# Substitutions in a minibinder against a DJ-1/PfpI family protein

A binder at this site on a DJ-1/PfpI family protein faced a chemically mixed surface, where charged, polar and hydrophobic side chains lay close together across helices and loops. Burying polar groups costs them their bonds to water, so the problem was to cover the nonpolar parts while finding partners for the rest.

Target sequence: MKKILLITGDFSEDYEVMVPWQALNMLGFRVDVVCPGKRTGEFIKTAIHDFEGDQTYTEKPGHLFRLTASFDDIRLQEYSGVYISGGRSSEYLRLNKSVLDIVHYAMNLTLPVAAICHGPQILAAAGVLKGRKLTGYFTVKPEVEMAGGQWVTAADDEAIVDGNLITATTWMGHPAILRHFITQMGTSIIH

Starting 64-residue minibinder: SPDYAKLSADEKRRVLRKLLDRVVEKGATEAADALIMRSLKAIEDGDGEAFQAAVDELKRLLAQ

Predicted structure:
Amino acid sequence: MKKILLITGDFSEDYEVMVPWQALNMLGFRVDVVCPGKRTGEFIKTAIHDFEGDQTYTEKPGHLFRLTASFDDIRLQEYSGVYISGGRSSEYLRLNKSVLDIVHYAMNLTLPVAAICHGPQILAAAGVLKGRKLTGYFTVKPEVEMAGGQWVTAADDEAIVDGNLITATTWMGHPAILRHFITQMGTSIIH
Amino acid sequence: SPDYAKLSADEKRRVLRKLLDRVVEKGATEAADALIMRSLKAIEDGDGEAFQAAVDELKRLLAQ
């Protein structure tokens, strides 16, 4: 059974935690959802981000999401892929040395890495974007470019694939980012 | 044993990724943890001899 590490935190976007967790579990992956400083069974508070015609997303309280693993107990060599949720949690997660080390490990070993929305802020802080093509939430473009990444403006339902790195703009991109991620994990869907 | 020390950094990463896949397949992750991390550090440091030593030890582990 292949294991996926889903990195999240307080005020991650609600769909961007729940949808990958449900979809990847439905496909038979073990998904360990972790947040620095928290243990299995503890919760994060999610946020609902919608696009209502303002200059950026709106924000409403989301759900309590129960973590499925303890951050301090993870053994990186057991994971075959890393998935990074977006939303506001990326603002502080990008400051966490252990989170940056995890991302650096996964990128240097060319494991499948998916990052959606603000999740690329963590990749930028980890110093793994030089010469890489990616997208994300449009407001992270300057940060991605300052970190040496090649920004790609993508449609809302599009994913950008650069080798092991798969990125999308917002939760509308879930079908695309998840399809590419599972393909790199070695899963094919036959109808 | 192949001469891993002369490989480019990218070639070393590909070698190490294939070894990690075998570690996961055999369920040997606990025993291999330190060797994987040492191999990565050797790549970052440009230390081909350290990389060679860590990879050779990792391959011996996998041959058991």

All structures and binding changes were computed, with outcomes reflecting how a structure prediction model rated each interface, and none was measured. Each step was made on, and compared with, the best design so far, called the parent. All substitutions were in the binder.

Step 1. T29V+K41R gave a poorer predicted binder. The first substitution replaced a hydroxyl with a methyl group in the binder's loop, and the second kept a positive charge in helix 2. Neither the starting design nor the variant could be placed reliably on the target, so no contacts explained the difference. The starting design remained the parent.

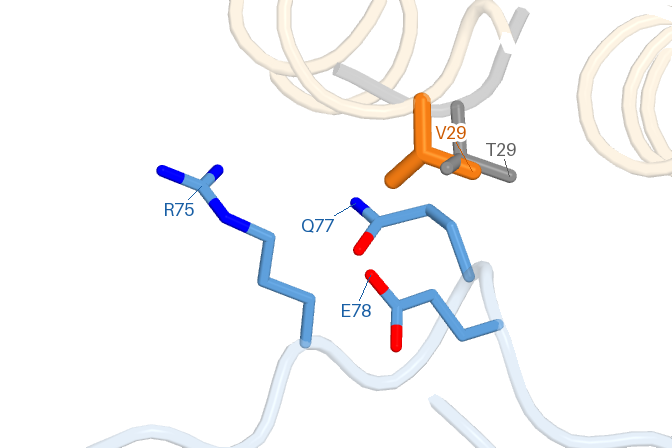
T29V near target R75, Q77 and E78, with the old side chain in gray, the new one in orange and target residues in blue. In every panel, a dashed line is a polar contact in that particular model; the text counts only contacts that most of the models share.

Step 2. Swapping in L16Y+E44K was expected to weaken binding. The pair put a larger, aromatic side chain in helix 1 and reversed a charge in helix 2. The binding geometry was again uncertain both before and after, leaving the cause unknown, and neither substitution was kept.

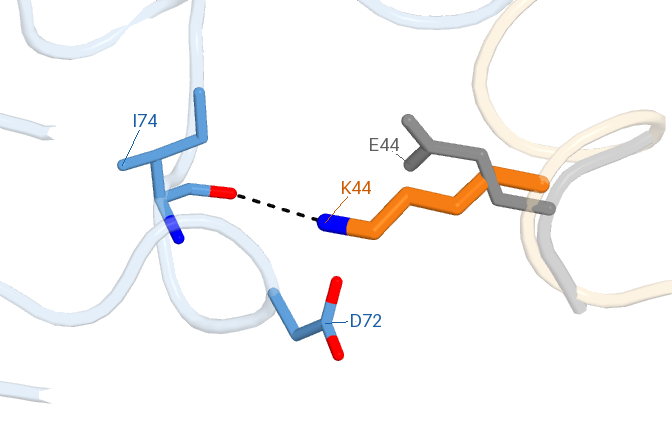
E44K near target D72 and I74, with the old binder overlaid on the new pose.

Step 3. According to the prediction, V24Q made the binder far better at holding the target. A defined complex emerged, in which the new glutamine in helix 1 hydrogen-bonded to the backbone of target Q77 and Y79, and also to target S80. Valine has no polar side-chain atoms, whereas glutamine carries a donor and an acceptor on a longer arm. Pairing with exposed target backbone plausibly fixed the binder's position, and this variant became the parent.

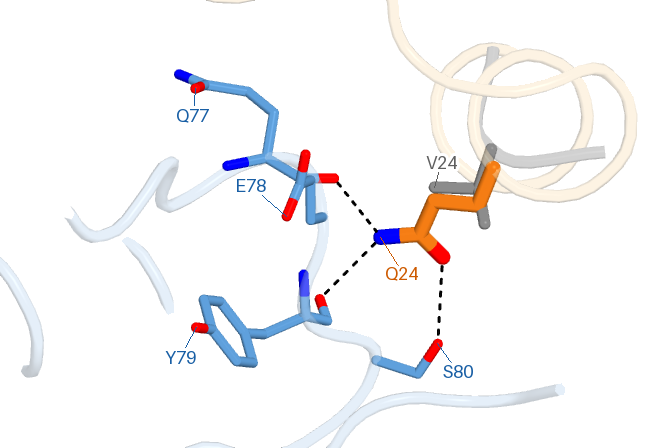
V24Q with target Q77, E78, Y79 and S80.

Step 4. With D33F, the binder was likely poorer than the parent. The aspartate in helix 2 had formed a salt bridge with target R75 and rested against target Q77, and phenylalanine kept only the Q77 contact. Elsewhere, binder A28 gained contact with target Q77 and binder L40 with target N108, while binder I36 lost Q77. The added packing apparently did not make up for the lost charge pair, so D33 was retained.

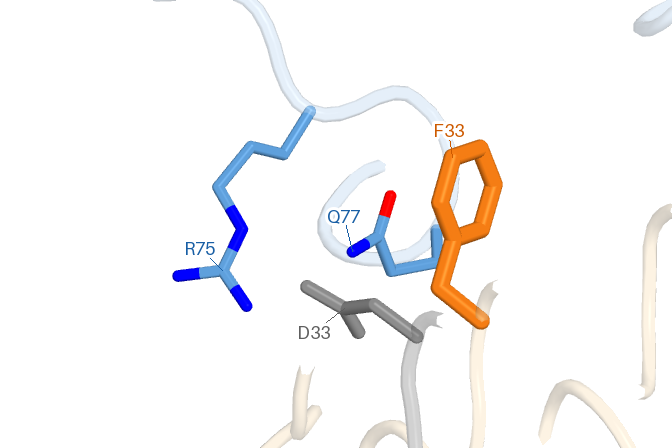
D33F with target R75 and Q77.

Step 5. L16E+R17Q yielded a much worse binder in the model. In the parent's helix 1, L16 lay against target L109, while R17 hydrogen-bonded to the backbone of target T110 and lay along target L111. The variant had no dependable placement. Setting a carboxylate beside a leucine and shortening the arginine could each have disturbed this largely nonpolar patch, but their effects were not separable. The parent was unchanged.

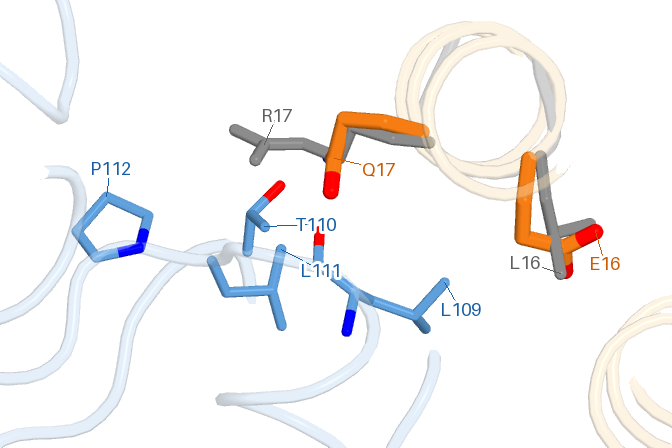
L16E+R17Q overlaid on the parent's pose, near target L109, T110, L111 and P112.

Step 6. Introducing T29V+E44N left the binder with much stronger predicted binding. In the loop, T29 had only grazed target R75, whereas V29 fitted against target R75, Q77 and E78, whose side chains all have nonpolar stems. In helix 2, a marginal contact between E44 and target H104 gave way to an equally light one between N44 and target N108. Closer loop packing was the more visible change, but removing the negative charge may also have helped. T29V had been part of the unfavorable pair in step 1, with a different partner and without Q24, so its own contribution remained unresolved. Both substitutions were carried forward.

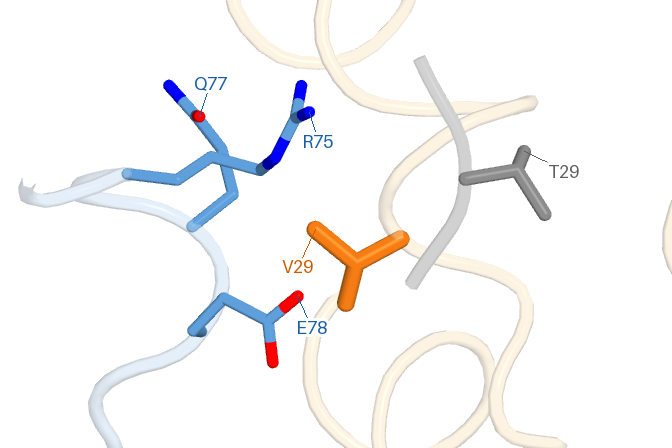
T29V with target R75, Q77 and E78.

Step 7. The model judged that L16I+R17K made the binder far worse at holding the target. Although hydrophobicity and charge were conserved, the variant could not be docked with confidence. Isoleucine branches closer to the backbone than leucine and may have fitted target L109 poorly. Lysine lacks the flat guanidinium group of arginine and may not have reproduced its contacts with target T110 and L111. The pair was discarded.

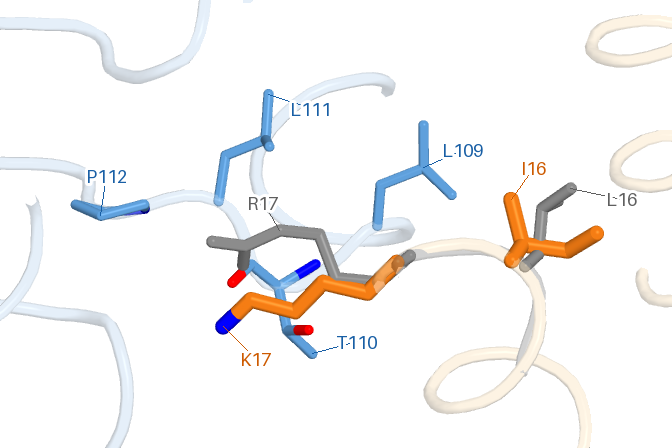
L16I+R17K overlaid on the parent's pose, near target L109, T110, L111 and P112.

Step 8. R17N+L20F was likely a much poorer binder than the parent. Binder L20, also in helix 1, had rested on target Q77, and R17 had reached target T110 and L111. No trustworthy complex was obtained for the variant. Asparagine may have been too short to span the gap, or the phenyl ring may have fitted badly, and neither substitution was adopted.

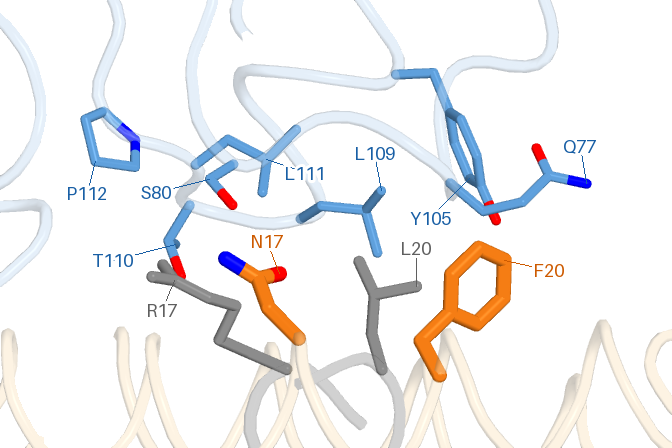
R17N+L20F with target Q77, S80, Y105 and L109 to P112.

Step 9. E30R+L40Y produced a far weaker predicted binder. The parent's loop residue E30 lay against target R75, and L40 in helix 2 covered target Y105 and L109. The variant's position on the target was unresolved. Repulsion between arginines and crowding by the larger tyrosine were both reasonable explanations, which this step could not distinguish. The parent was kept.

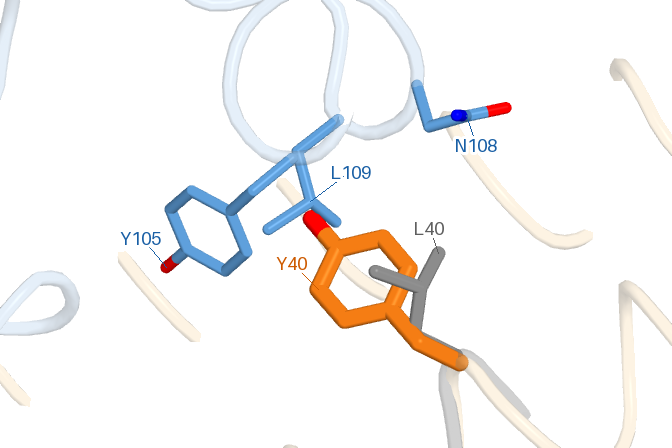
L40Y overlaid on the parent's pose, near target Y105, N108 and L109.

Step 10. Exchanging a single residue, D33S, was predicted to weaken binding greatly. The aspartate had paired with target R75 and contacted target Q77, but with serine the model no longer settled on a complex. Together with step 4, this suggested that the carboxylate itself mattered, since neither a large nonpolar group nor a small polar one could replace it. D33 stayed.

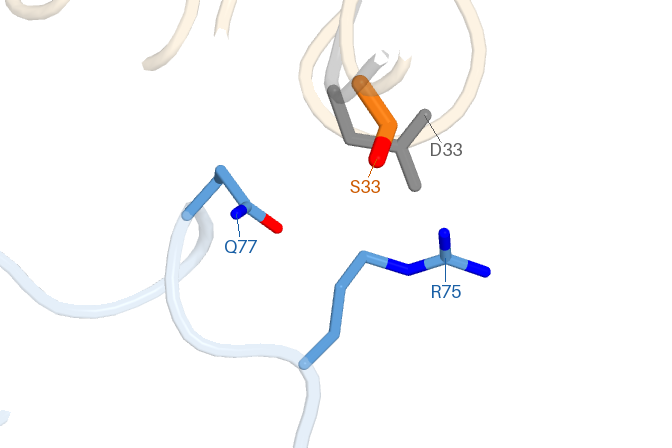
D33S overlaid on the parent's pose, near target R75 and Q77.

Step 11. In the prediction, L16I left the binder far less able to hold the target. The leucine had contacted target L109, and its isomer gave no reliable binding geometry. The position therefore seemed to depend on leucine's shape, or perhaps its greater helix propensity, as well as on hydrophobicity. L16I alone was enough to account for step 7, which left the effect of R17K unknown. L16 was retained.

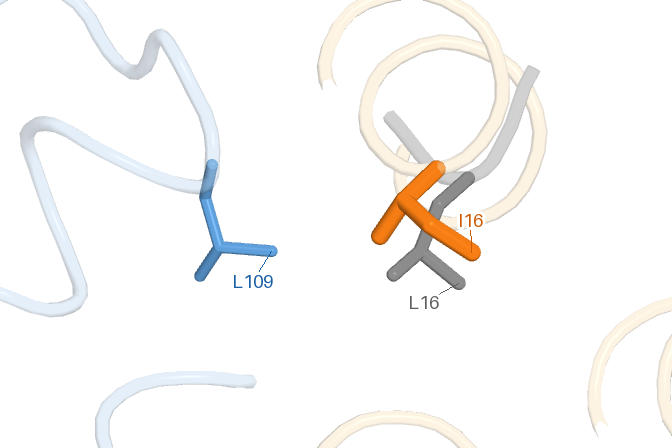
L16I with target L109.

Step 12. R17H+L20M was probably a much poorer binder than the parent. The arginine's contacts with target T110 and L111, and the leucine's with target Q77, gave way to an uncertain arrangement. Histidine is shorter than arginine and mostly uncharged, while methionine stays nonpolar but is more flexible than leucine. Loss of reach at position 17 was a plausible cause, although it was not isolated. The pair was dropped.

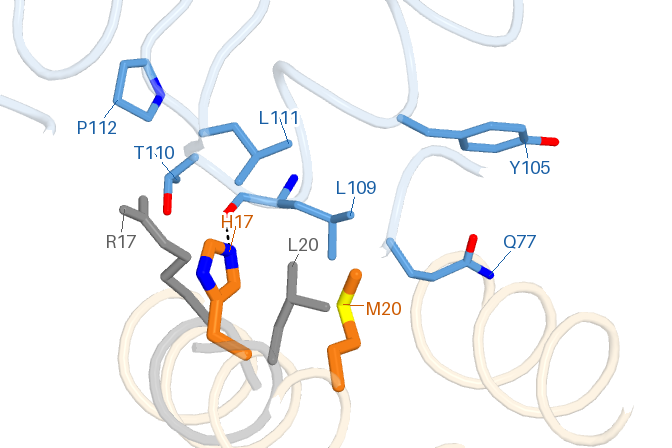
R17H+L20M with target Q77, Y105 and L109 to P112.

Step 13. A28G+E30D gave a better predicted binder. In the loop, E30 had only lain against target R75, whereas the shorter D30 formed a salt bridge with it. A28 had made no consistent contact, and G28 just brushed target R75 and Q77. Binder R17 gained packing and a hydrogen bond to the backbone at target L109, and binder L20 reached target L111. In exchange, binder Q24 lost its bond to target S80, and binder V29 stopped packing against target R75 and Q77. A more flexible loop and a better placed carboxylate may together have reseated the binder. The pair entered the parent.

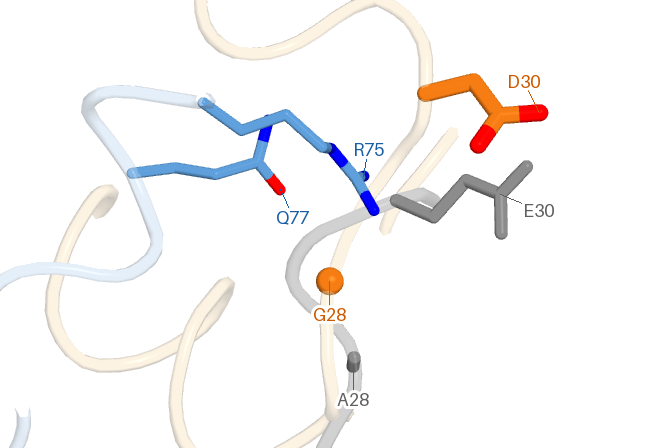
A28G+E30D with target R75 and Q77.

Step 14. Swapping in Q24H+D33L was expected to leave a far weaker binder. H24 preserved the hydrogen bonds to the backbone of target Q77 and Y79 and added packing against target E78 and S80. In the current parent, D33 lay against target R75, L76 and Q77 and hydrogen-bonded to the backbone of L76 and Q77 and to the Q77 side chain. L33 contacted target L76, Q77 and Y105 but made no hydrogen bonds. Binder L40 gained target L109, while binder R17 lost its packing there, binder M37 lost target D101, and binder N44 lost a hydrogen bond to target H104. Given steps 4 and 10, removal of the carboxylate was the likelier cause, though Q24H was not tested alone. Neither was kept.

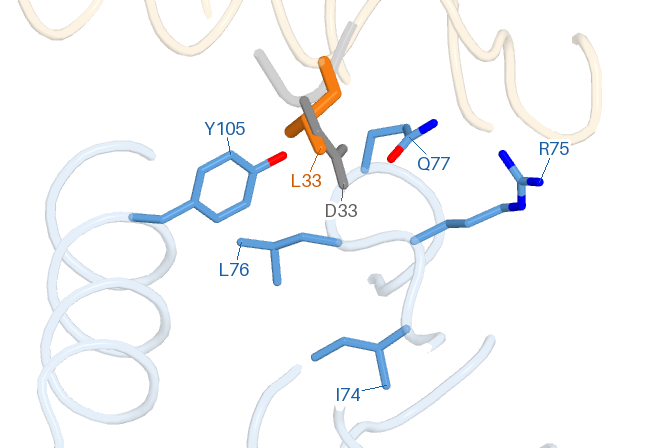
D33L with target I74, R75, L76, Q77 and Y105.

Step 15. According to the model, L16K+R17H made the binder much worse at gripping the target. In the parent, L16 and R17 shared target L109, and R17 also contacted target L111 and bonded to the backbone of L109 and T110. The variant could not be positioned with any certainty. A charge beside the target's leucine and a shorter side chain at position 17 could each have been responsible. The parent was unchanged.

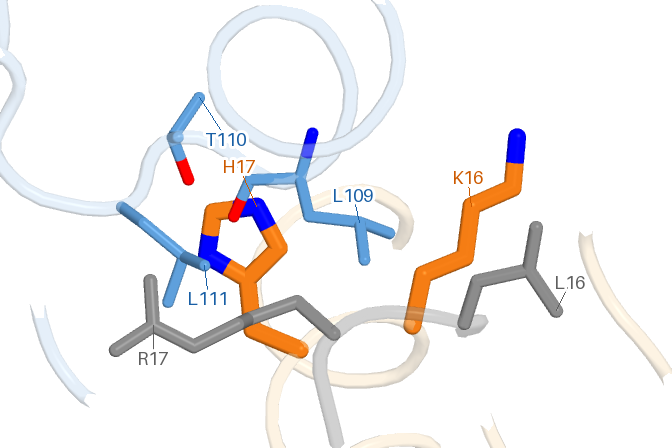
L16K+R17H overlaid on the parent's pose, near target L109, T110 and L111.

Step 16. With L20H, predicted binding was about on par with the parent. Histidine kept the leucine's contacts with target Q77 and L111, extended to target Y105 and L109, and hydrogen-bonded to Y105 and the backbone of target Y79. Binder M37 traded target D101 for L76, binder L40 gained target N108 and L109, and binder N44 lost its bond to target H104. These losses, or the cost of burying a polar ring, may have offset the new contacts. L20 was retained.

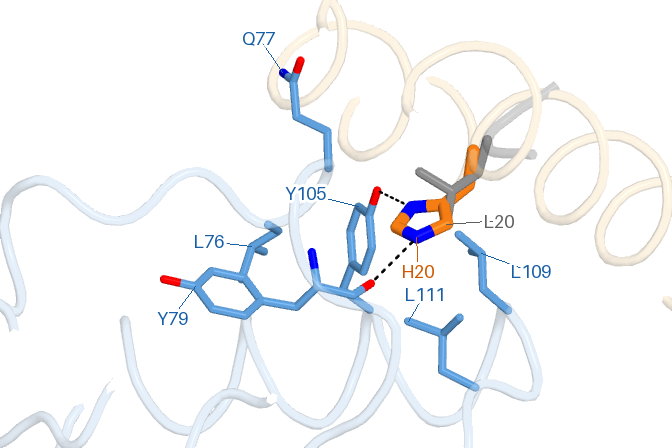
L20H with target L76, Q77, Y79, Y105, L109 and L111.

The best design was that of step 13, carrying V24Q+A28G+T29V+E30D+E44N. It was predicted to bind far better than the starting design, with a confidently modelled interface.

Final sequence: SPDYAKLSADEKRRVLRKLLDRVQEKGGVDAADALIMRSLKAINDGDGEAFQAAVDELKRLLAQ

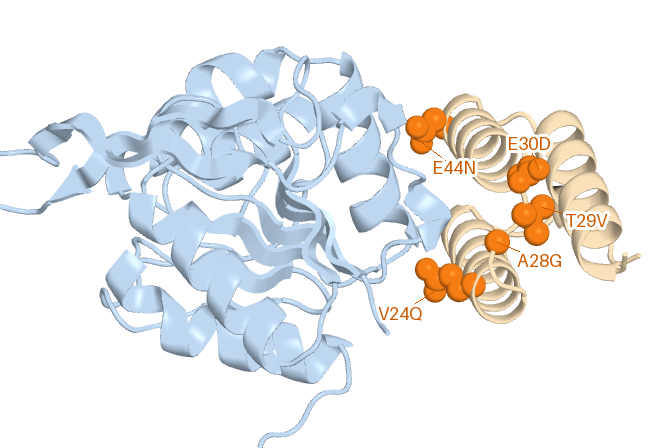
The final complex, with the target in pale blue, the binder in pale orange and side chains that differ from the start as orange spheres.

The predictions favored polar partners for the target's R75 to Y79 stretch. The clearest evidence was for glutamine at binder position 24, bonding to exposed backbone, and aspartate at 33, held against target R75 to Q77. The binder loop was favored with G28, V29 and D30, each introduced as part of a pair. In the final model, the V29 backbone bonded to target Q77 and D30 paired with target R75.

At target L109 to L111, the predictions favored leucine at binder position 16 and supported a long hydrogen-bond donor, arginine, at 17, although that position was never changed alone. Position 20 accepted leucine or histidine. Binder I36, M37 and L40 provided nonpolar cover for target Y105, with hydrogen bonds from binder R13 to target N108 and binder N44 to target H104, though none of these was tested individually. The changes to avoid, on these predictions, were removing the carboxylate at 33, replacing L16 even with its isomer and, less certainly, shortening R17 or placing positive charge beside target R75.